# Engineering an antibody Fv against a Corynebacterium antitoxin

The target is a ribbon-helix-helix domain protein from Corynebacterium, the antitoxin component of a toxin-antitoxin system.

Target sequence: MRIEAIEISQHEGDTLYFRTEHPETGEDRVAQLREAIENGTEFTAEDLLGRIQTIHPDNIEIWEKRRVEDTAL

Starting Fv, with each chain numbered sequentially: VH: EVQLVQSGAEVKKPGASVKVSCKASGYTITYQWMHWVRQAPGQGLEWIGGIYPKDGDTKYRQKFQGRVTMTADTSTSTVYMELSSLRSEDTAVYYCARGLLFPGRRGELLAMNVWGQGTLVTVSS VL: DVQVTQSPSSLSASVGDRVTITCRSSQSVTDSNGDSDLSWYLHKPGKAPQLLIYEGSVRSSGVPDRFSGSGSGTDFTLTISSLQPEDFATYYCMQYYEAPATFGQGTKVEIK

Every structure and binding outcome described here is a computational prediction, not a measurement.

## Variant 1

The variant with heavy-chain Gly104→Asn and light-chain Tyr54→Arg is predicted to perform worse than its parent, the starting design. In the parent, Gly104 of CDR-H3 forms a backbone-to-backbone hydrogen bond with Trp63, in a target strand. Framework Tyr54 lies against Glu38, in a target helix, and hydrogen-bonds to it.

Arginine might seem a natural partner for glutamate, but the variant cannot be placed reliably on the target, and either mutation could be responsible. Neither is kept.

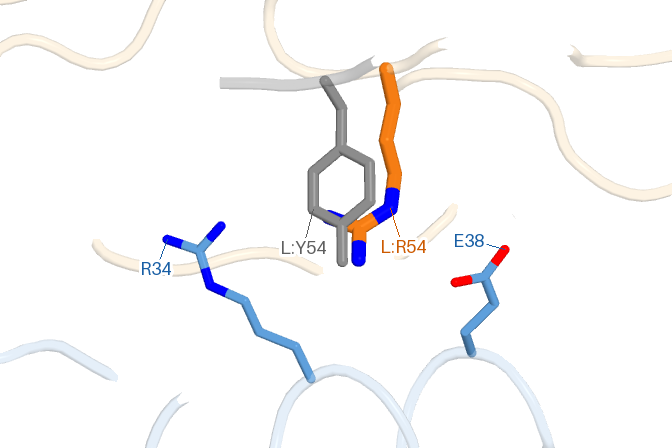
Light-chain Tyr54→Arg beside target Arg34 and Glu38, with the old side chain gray, the new one orange and target residues blue. Each close-up shows one of several predicted models, with close polar atoms joined by dashes; the discussion ignores those that don't recur across predictions.

## Variant 2

Once heavy-chain Tyr31→Trp, Arg105→Gly and Asn113→Asp are made, the Fv is expected to grip the target more loosely than the parent does. Tyr31 of CDR-H1 rests on target His11. In CDR-H3, Arg105 grazes target Ile62, and Asn113 hydrogen-bonds to the backbone of target Glu38.

The variant has no dependable binding mode. Aspartate lacks asparagine's hydrogen-bond donor and would bring negative charge near Glu38, which is one possible cause among three. The parent stays.

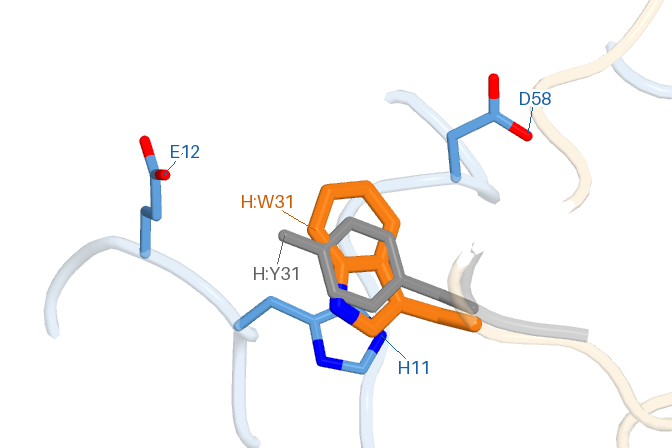
Heavy-chain Tyr31→Trp with target His11, Glu12 and Asp58.

## Variant 3

Heavy-chain Thr28→Ser and Leu110→Gly together make for a better predicted binder. Ser28 in CDR-H1 keeps threonine's backbone hydrogen bond and packing with target Asp58, but loses a second hydrogen bond. Position 110 in CDR-H3 has no lasting target contact before or after.

Elsewhere, heavy-chain Arg98 gains a hydrogen bond to the backbone of target Ile37. Glycine may let CDR-H3 settle differently, although the two mutations cannot be separated. This variant becomes the parent.

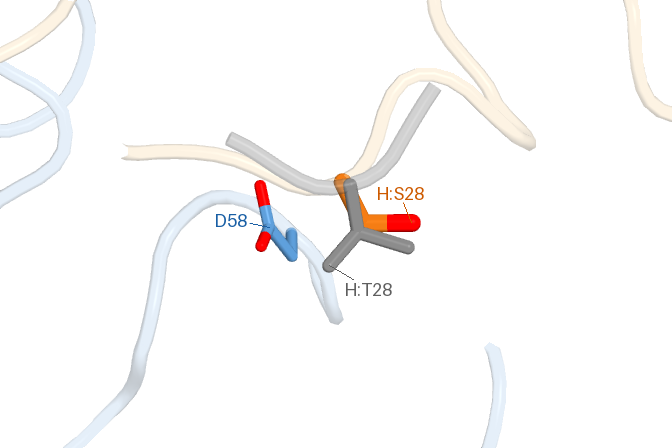
Heavy-chain Thr28→Ser with target Asp58.

## Variant 4

Combining heavy-chain Leu101→Asn with light-chain Ser61→Arg is predicted to be strongly unfavorable for binding. Leu101 of CDR-H3 sits against a hydrophobic patch of target Ile37, Ile60 and Trp63. Ser61 of CDR-L2 fits against target Glu38, bonds to it through the backbone, and also hydrogen-bonds to Asn39.

No reliable complex emerges. A polar amide probably suits the patch poorly, and arginine may be too large for serine's place. Both mutations are dropped.

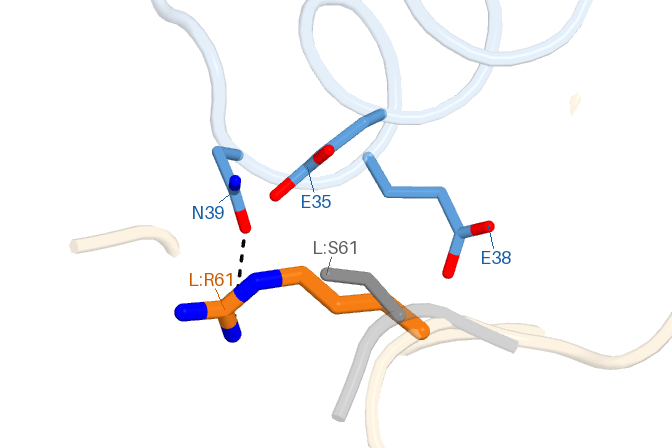
Light-chain Ser61→Arg with target Glu35, Glu38 and Asn39.

## Variant 5

After heavy-chain Gly104→Ala and light-chain Glu55→Arg, the Fv shows a large loss in predicted affinity relative to the parent. Glu55 of CDR-L2 forms a salt bridge with target Arg34, so arginine here would replace attraction with repulsion. Alanine could also crowd or strain the backbone pairing between Gly104 and target Trp63. Both explanations are inferences, since the variant's placement is uncertain. The parent is retained.

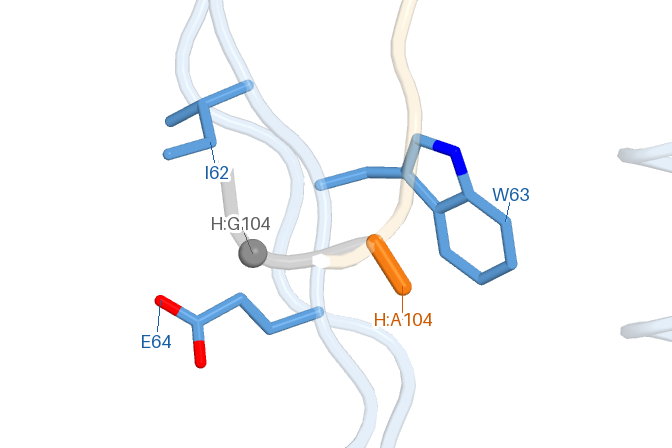
Heavy-chain Gly104→Ala, overlaid on the parent's pose, with target Ile62, Trp63 and Glu64.

## Variant 6

The variant with heavy-chain Phe102→Gly and light-chain Asp35→Asn is predicted to perform better than the parent. Position 102 in CDR-H3 only brushes target Trp63 with either residue, so the ring appears dispensable. In CDR-L1, Asp35 has no steady contact, whereas Asn35 hydrogen-bonds to target Glu64.

A neutral donor plausibly suits this glutamate better than another acid does, though the glycine may contribute too. Both mutations are carried forward.

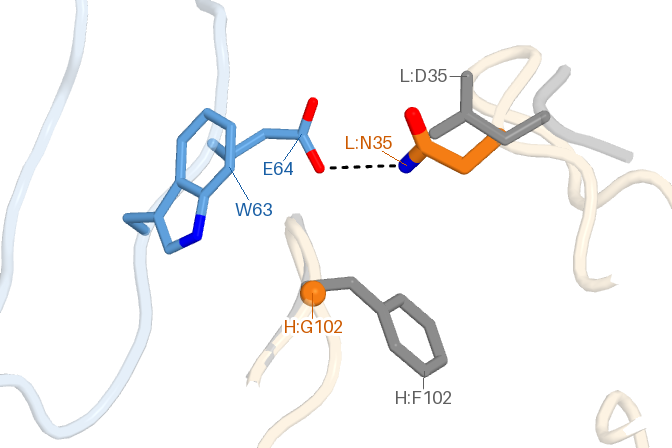
Heavy-chain Phe102→Gly and light-chain Asp35→Asn with target Trp63 and Glu64.

## Variant 7

With heavy-chain Gly102→Arg and light-chain Tyr54→Glu in place, the Fv is expected to hold the target more loosely than the parent does. Arg102, like glycine, only skims target Trp63. Glu54 gives up tyrosine's hydrogen bond and packing with target Glu38 and sets a negative charge beside it, the likelier source of the loss.

Heavy-chain Leu101 gains contact with target Ile37, and light-chain Ser61 gains a hydrogen bond to Glu38, but these evidently do not compensate. The parent stays.

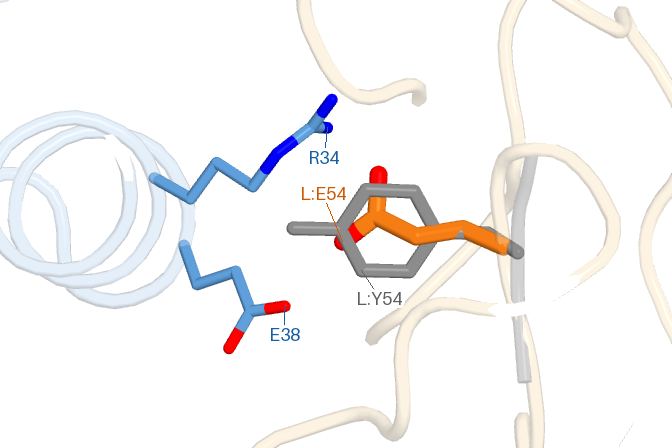
Light-chain Tyr54→Glu with target Arg34 and Glu38.

## Variant 8

Heavy-chain Gly26→Ala, Tyr31→Phe and Arg98→Tyr make for a far worse predicted binder. In CDR-H1, Ala26 loses a marginal contact with target Gly40, while Phe31 preserves the packing against His11. The larger change is in CDR-H3, where Arg98 hydrogen-bonds to the backbone of target Ile37 and Glu38 but Tyr98 makes no stable contact.

Arginine can donate to several carbonyls near the end of a helix, and losing those bonds probably explains much of the decline. All three mutations are discarded.

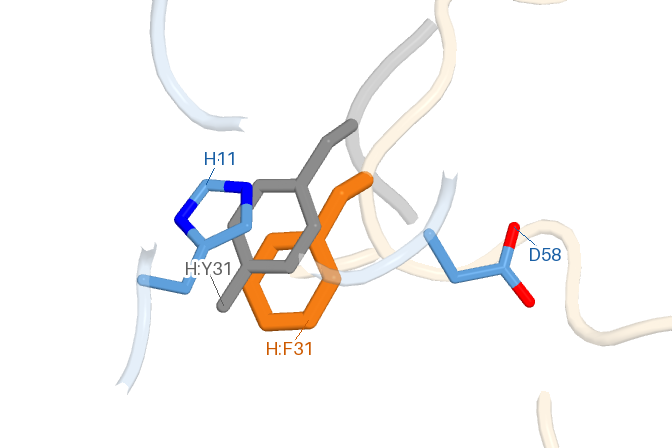
Heavy-chain Tyr31→Phe with target His11 and Asp58.

## Variant 9

Pairing heavy-chain Leu101→Met with Pro103→Ser, both in CDR-H3, is computed to be unfavorable for binding. Met101 meets target Ile60 and Trp63, as leucine does. Ser103 keeps proline's contact with target Trp63 but loses that with Glu64. Flexible methionine may fill the hydrophobic patch less snugly than branched leucine, but the contacts do not settle the cause. The parent is unchanged.

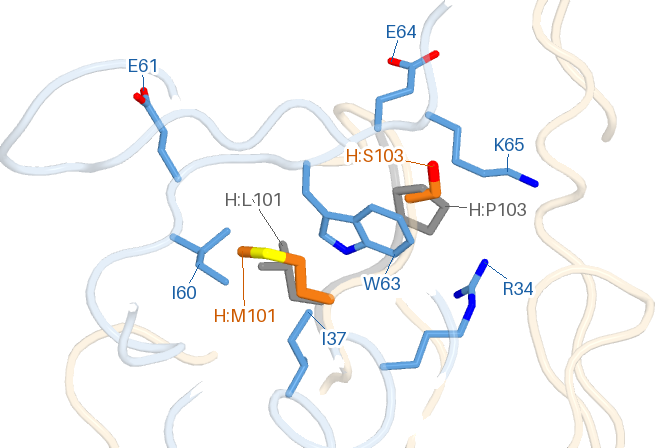
Heavy-chain Leu101→Met and Pro103→Ser with target residues including Ile60, Trp63 and Glu64.

## Variant 10

After heavy-chain Gly26→Asp and Ser28→Gly, the Fv is predicted to lose affinity relative to the parent. Asp26 loses glycine's faint contact with target Gly40. Gly28 only grazes target Asp58, without serine's packing or backbone hydrogen bond.

Glycine has the atoms to form that bond, so its loss suggests that CDR-H1 has shifted or loosened. Neither mutation is kept.

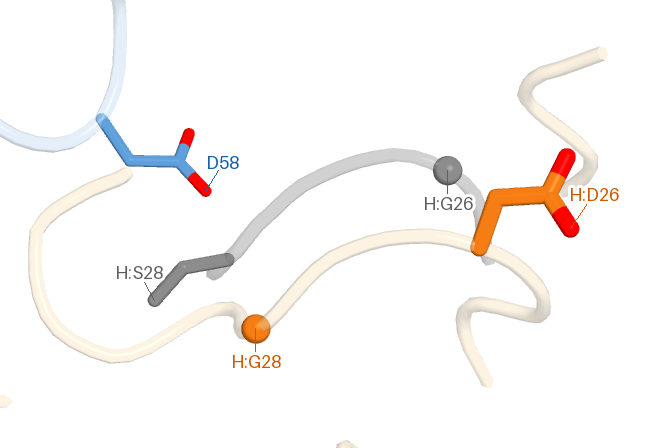
Heavy-chain Ser28→Gly and Gly26→Asp with target Asp58.

## Variant 11

The variant with heavy-chain Pro103→Ser and light-chain Asn33→Asp and Ser60→Lys is predicted to outperform the parent. Ser103 again keeps contact with target Trp63 and loses Glu64. In CDR-L1, Asn33 lies against Glu64, whereas Asp33 places a like charge near it. In CDR-L2, Lys60 trades serine's hydrogen bond to target Glu38 for a glancing contact. Nearby, light-chain Ser61 gains packing against target Glu35.

These contacts do not readily explain the gain, though lysine may offer longer-range attraction to the acidic helix. Since Pro103→Ser also appears in variant 9, its own effect is unclear. All three mutations pass into the new parent.

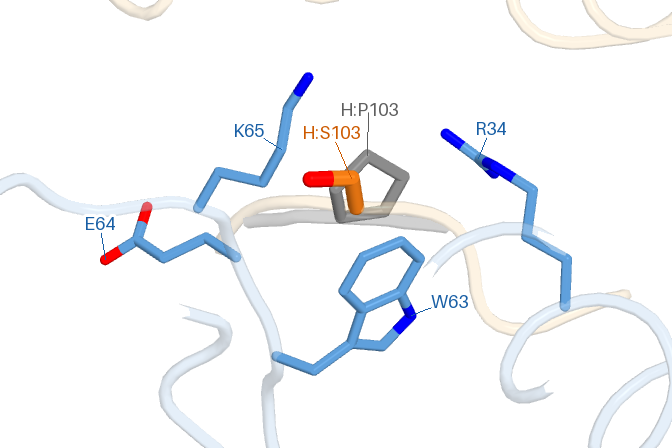
Heavy-chain Pro103→Ser with target Arg34, Trp63, Glu64 and Lys65.

## Variant 12

Once light-chain Glu55→Arg and Ser61→Glu are made, the Fv is expected to grip the target far more loosely than the parent does. In the parent, Glu55 pairs with target Arg34, while Ser61 touches Glu35 and makes a backbone hydrogen bond to Glu38.

The variant finds no well-defined position, but both mutations would bring like charges together. Glu55→Arg also accompanies the large loss in variant 5, which implicates the salt bridge without isolating it. The parent stays.

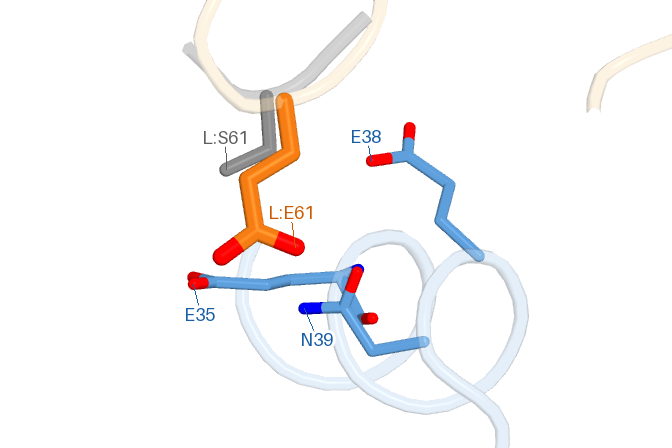
Light-chain Ser61→Glu, overlaid on the parent's pose, with target Glu35, Glu38 and Asn39.

## Variant 13

Heavy-chain Tyr31→Thr and Leu101→Ile, with light-chain Ser61→Glu, make for a much worse predicted binder. The modelled complex is too uncertain to supply new contacts, but each mutation threatens an old one. Threonine lacks the ring that meets target His11. Isoleucine branches nearer the backbone than leucine and may fit target Ile60 and Trp63 poorly. Glutamate would again face target Glu35 and Glu38. None is carried forward.

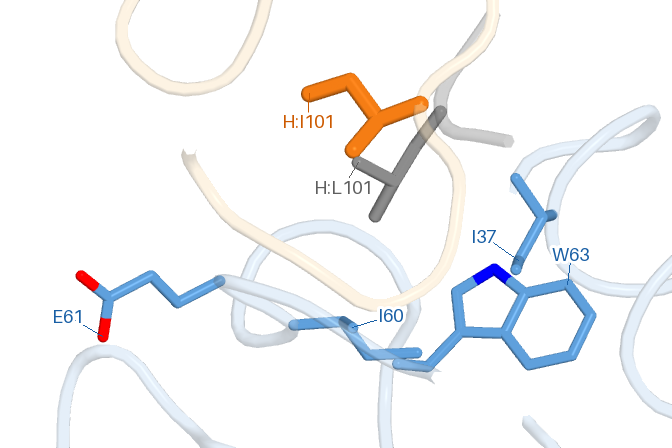
Heavy-chain Leu101→Ile, overlaid on the parent's pose, with target Ile37, Ile60, Glu61 and Trp63.

## Variant 14

The combination of heavy-chain Ser28→Lys and Arg98→Phe is predicted to be highly unfavorable for binding. Ser28 sits against target Asp58 and bonds to it through the backbone. Lysine offers a complementary charge, yet no trustworthy complex results.

Phenylalanine cannot reproduce the hydrogen bonds from Arg98 to the backbone of target Ile37 and Glu38. As in variant 8, their loss is the leading suspect. The parent is retained.

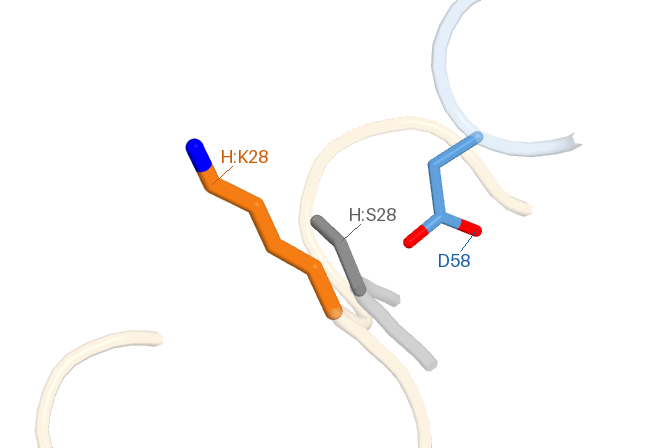
Heavy-chain Ser28→Lys, overlaid on the parent's pose, with target Asp58.

## Variant 15

After heavy-chain Tyr52→Ala and Gly102→Glu, predicted affinity falls below the parent's. Ala52 in CDR-H2 loses tyrosine's light touch on target His11. Glu102, like glycine, scarcely reaches target Trp63.

Heavy-chain Arg106 gains a salt bridge with target Glu61, so the contacts give no clear reason for the decline. Tyr52 may support neighboring loops, or CDR-H3 may prefer glycine at 102. Both mutations are dropped.

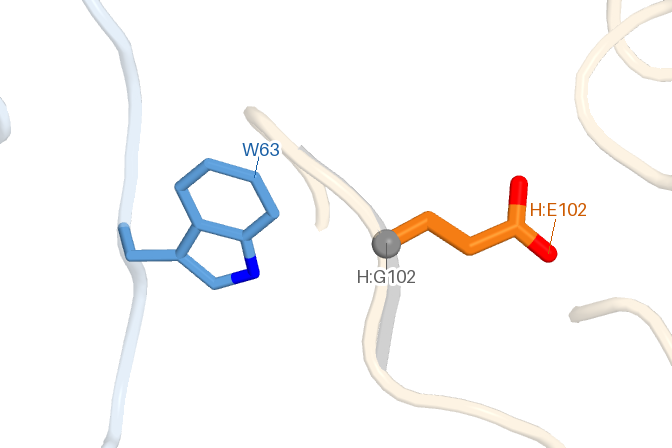
Heavy-chain Gly102→Glu with target Trp63.

## Variant 16

The variant with heavy-chain Gly102→Lys and Ser103→Gly is predicted to perform worse than the parent. Position 102 remains at the margin of target Trp63, and Gly103 loses most of serine's contact with that residue. Heavy-chain Leu101 gains packing against target Ile37, apparently too little to compensate. Reduced contact with Trp63 or a changed loop shape could explain the result. The parent stays.

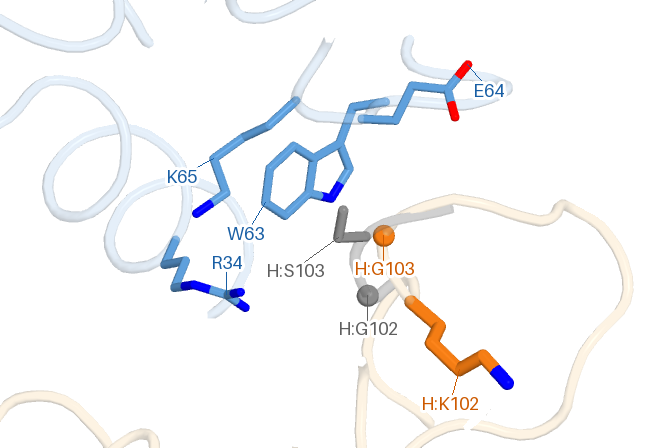
Heavy-chain Ser103→Gly and Gly102→Lys with target Arg34, Trp63, Glu64 and Lys65.

## What this target wants from a binder

Variant 11 is the best design overall, with a confidently modelled interface and far better predicted binding than the start. It carries heavy-chain Thr28→Ser, Phe102→Gly, Pro103→Ser and Leu110→Gly, and light-chain Asn33→Asp, Asp35→Asn and Ser60→Lys.

Final Fv: VH: EVQLVQSGAEVKKPGASVKVSCKASGYSITYQWMHWVRQAPGQGLEWIGGIYPKDGDTKYRQKFQGRVTMTADTSTSTVYMELSSLRSEDTAVYYCARGLLGSGRRGELGAMNVWGQGTLVTVSS VL: DVQVTQSPSSLSASVGDRVTITCRSSQSVTDSDGNSDLSWYLHKPGKAPQLLIYEGSVRKSGVPDRFSGSGSGTDFTLTISSLQPEDFATYYCMQYYEAPATFGQGTKVEIK

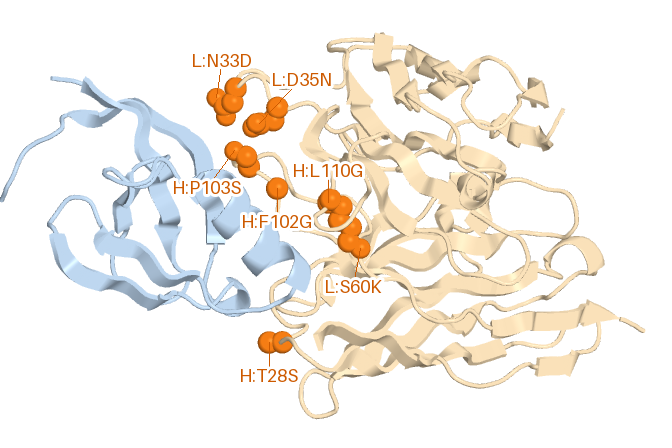
The final complex, with the target pale blue, the Fv pale orange and side chains that differ from the start as orange spheres.

Because every variant combines mutations, preferences at single positions remain inferences. Along the target helix from Arg34 to Asn39, the predictions favor hydrogen-bond donors and complementary charge. Heavy-chain Arg98 and Asn113 engage its backbone. Light-chain Tyr54 gives Glu38 a ring and a hydroxyl, and the small, neutral Ser61 fits beside Glu35 and Glu38. Light-chain Glu55 pairs with Arg34, against which Val58 also rests.

Around target Ile37, Ile60 and Trp63, the predictions favor heavy-chain Leu100 and Leu101 for hydrophobic packing, followed by compact residues: glycine at 102, serine or proline at 103, and glycine at 104 for backbone pairing with Trp63. In CDR-H1, they favor a small hydroxyl-bearing residue at 28 against target Asp58 and an aromatic ring at 31 against His11.

The predictions argue against aromatic replacements for heavy-chain Arg98, even conservative substitutes for Leu101, and side chains at 102 or 104. In the light chain, they disfavor a charged residue at 54 or 61 and a positive one at 55. The favored designs keep these central residues and vary the positions around them.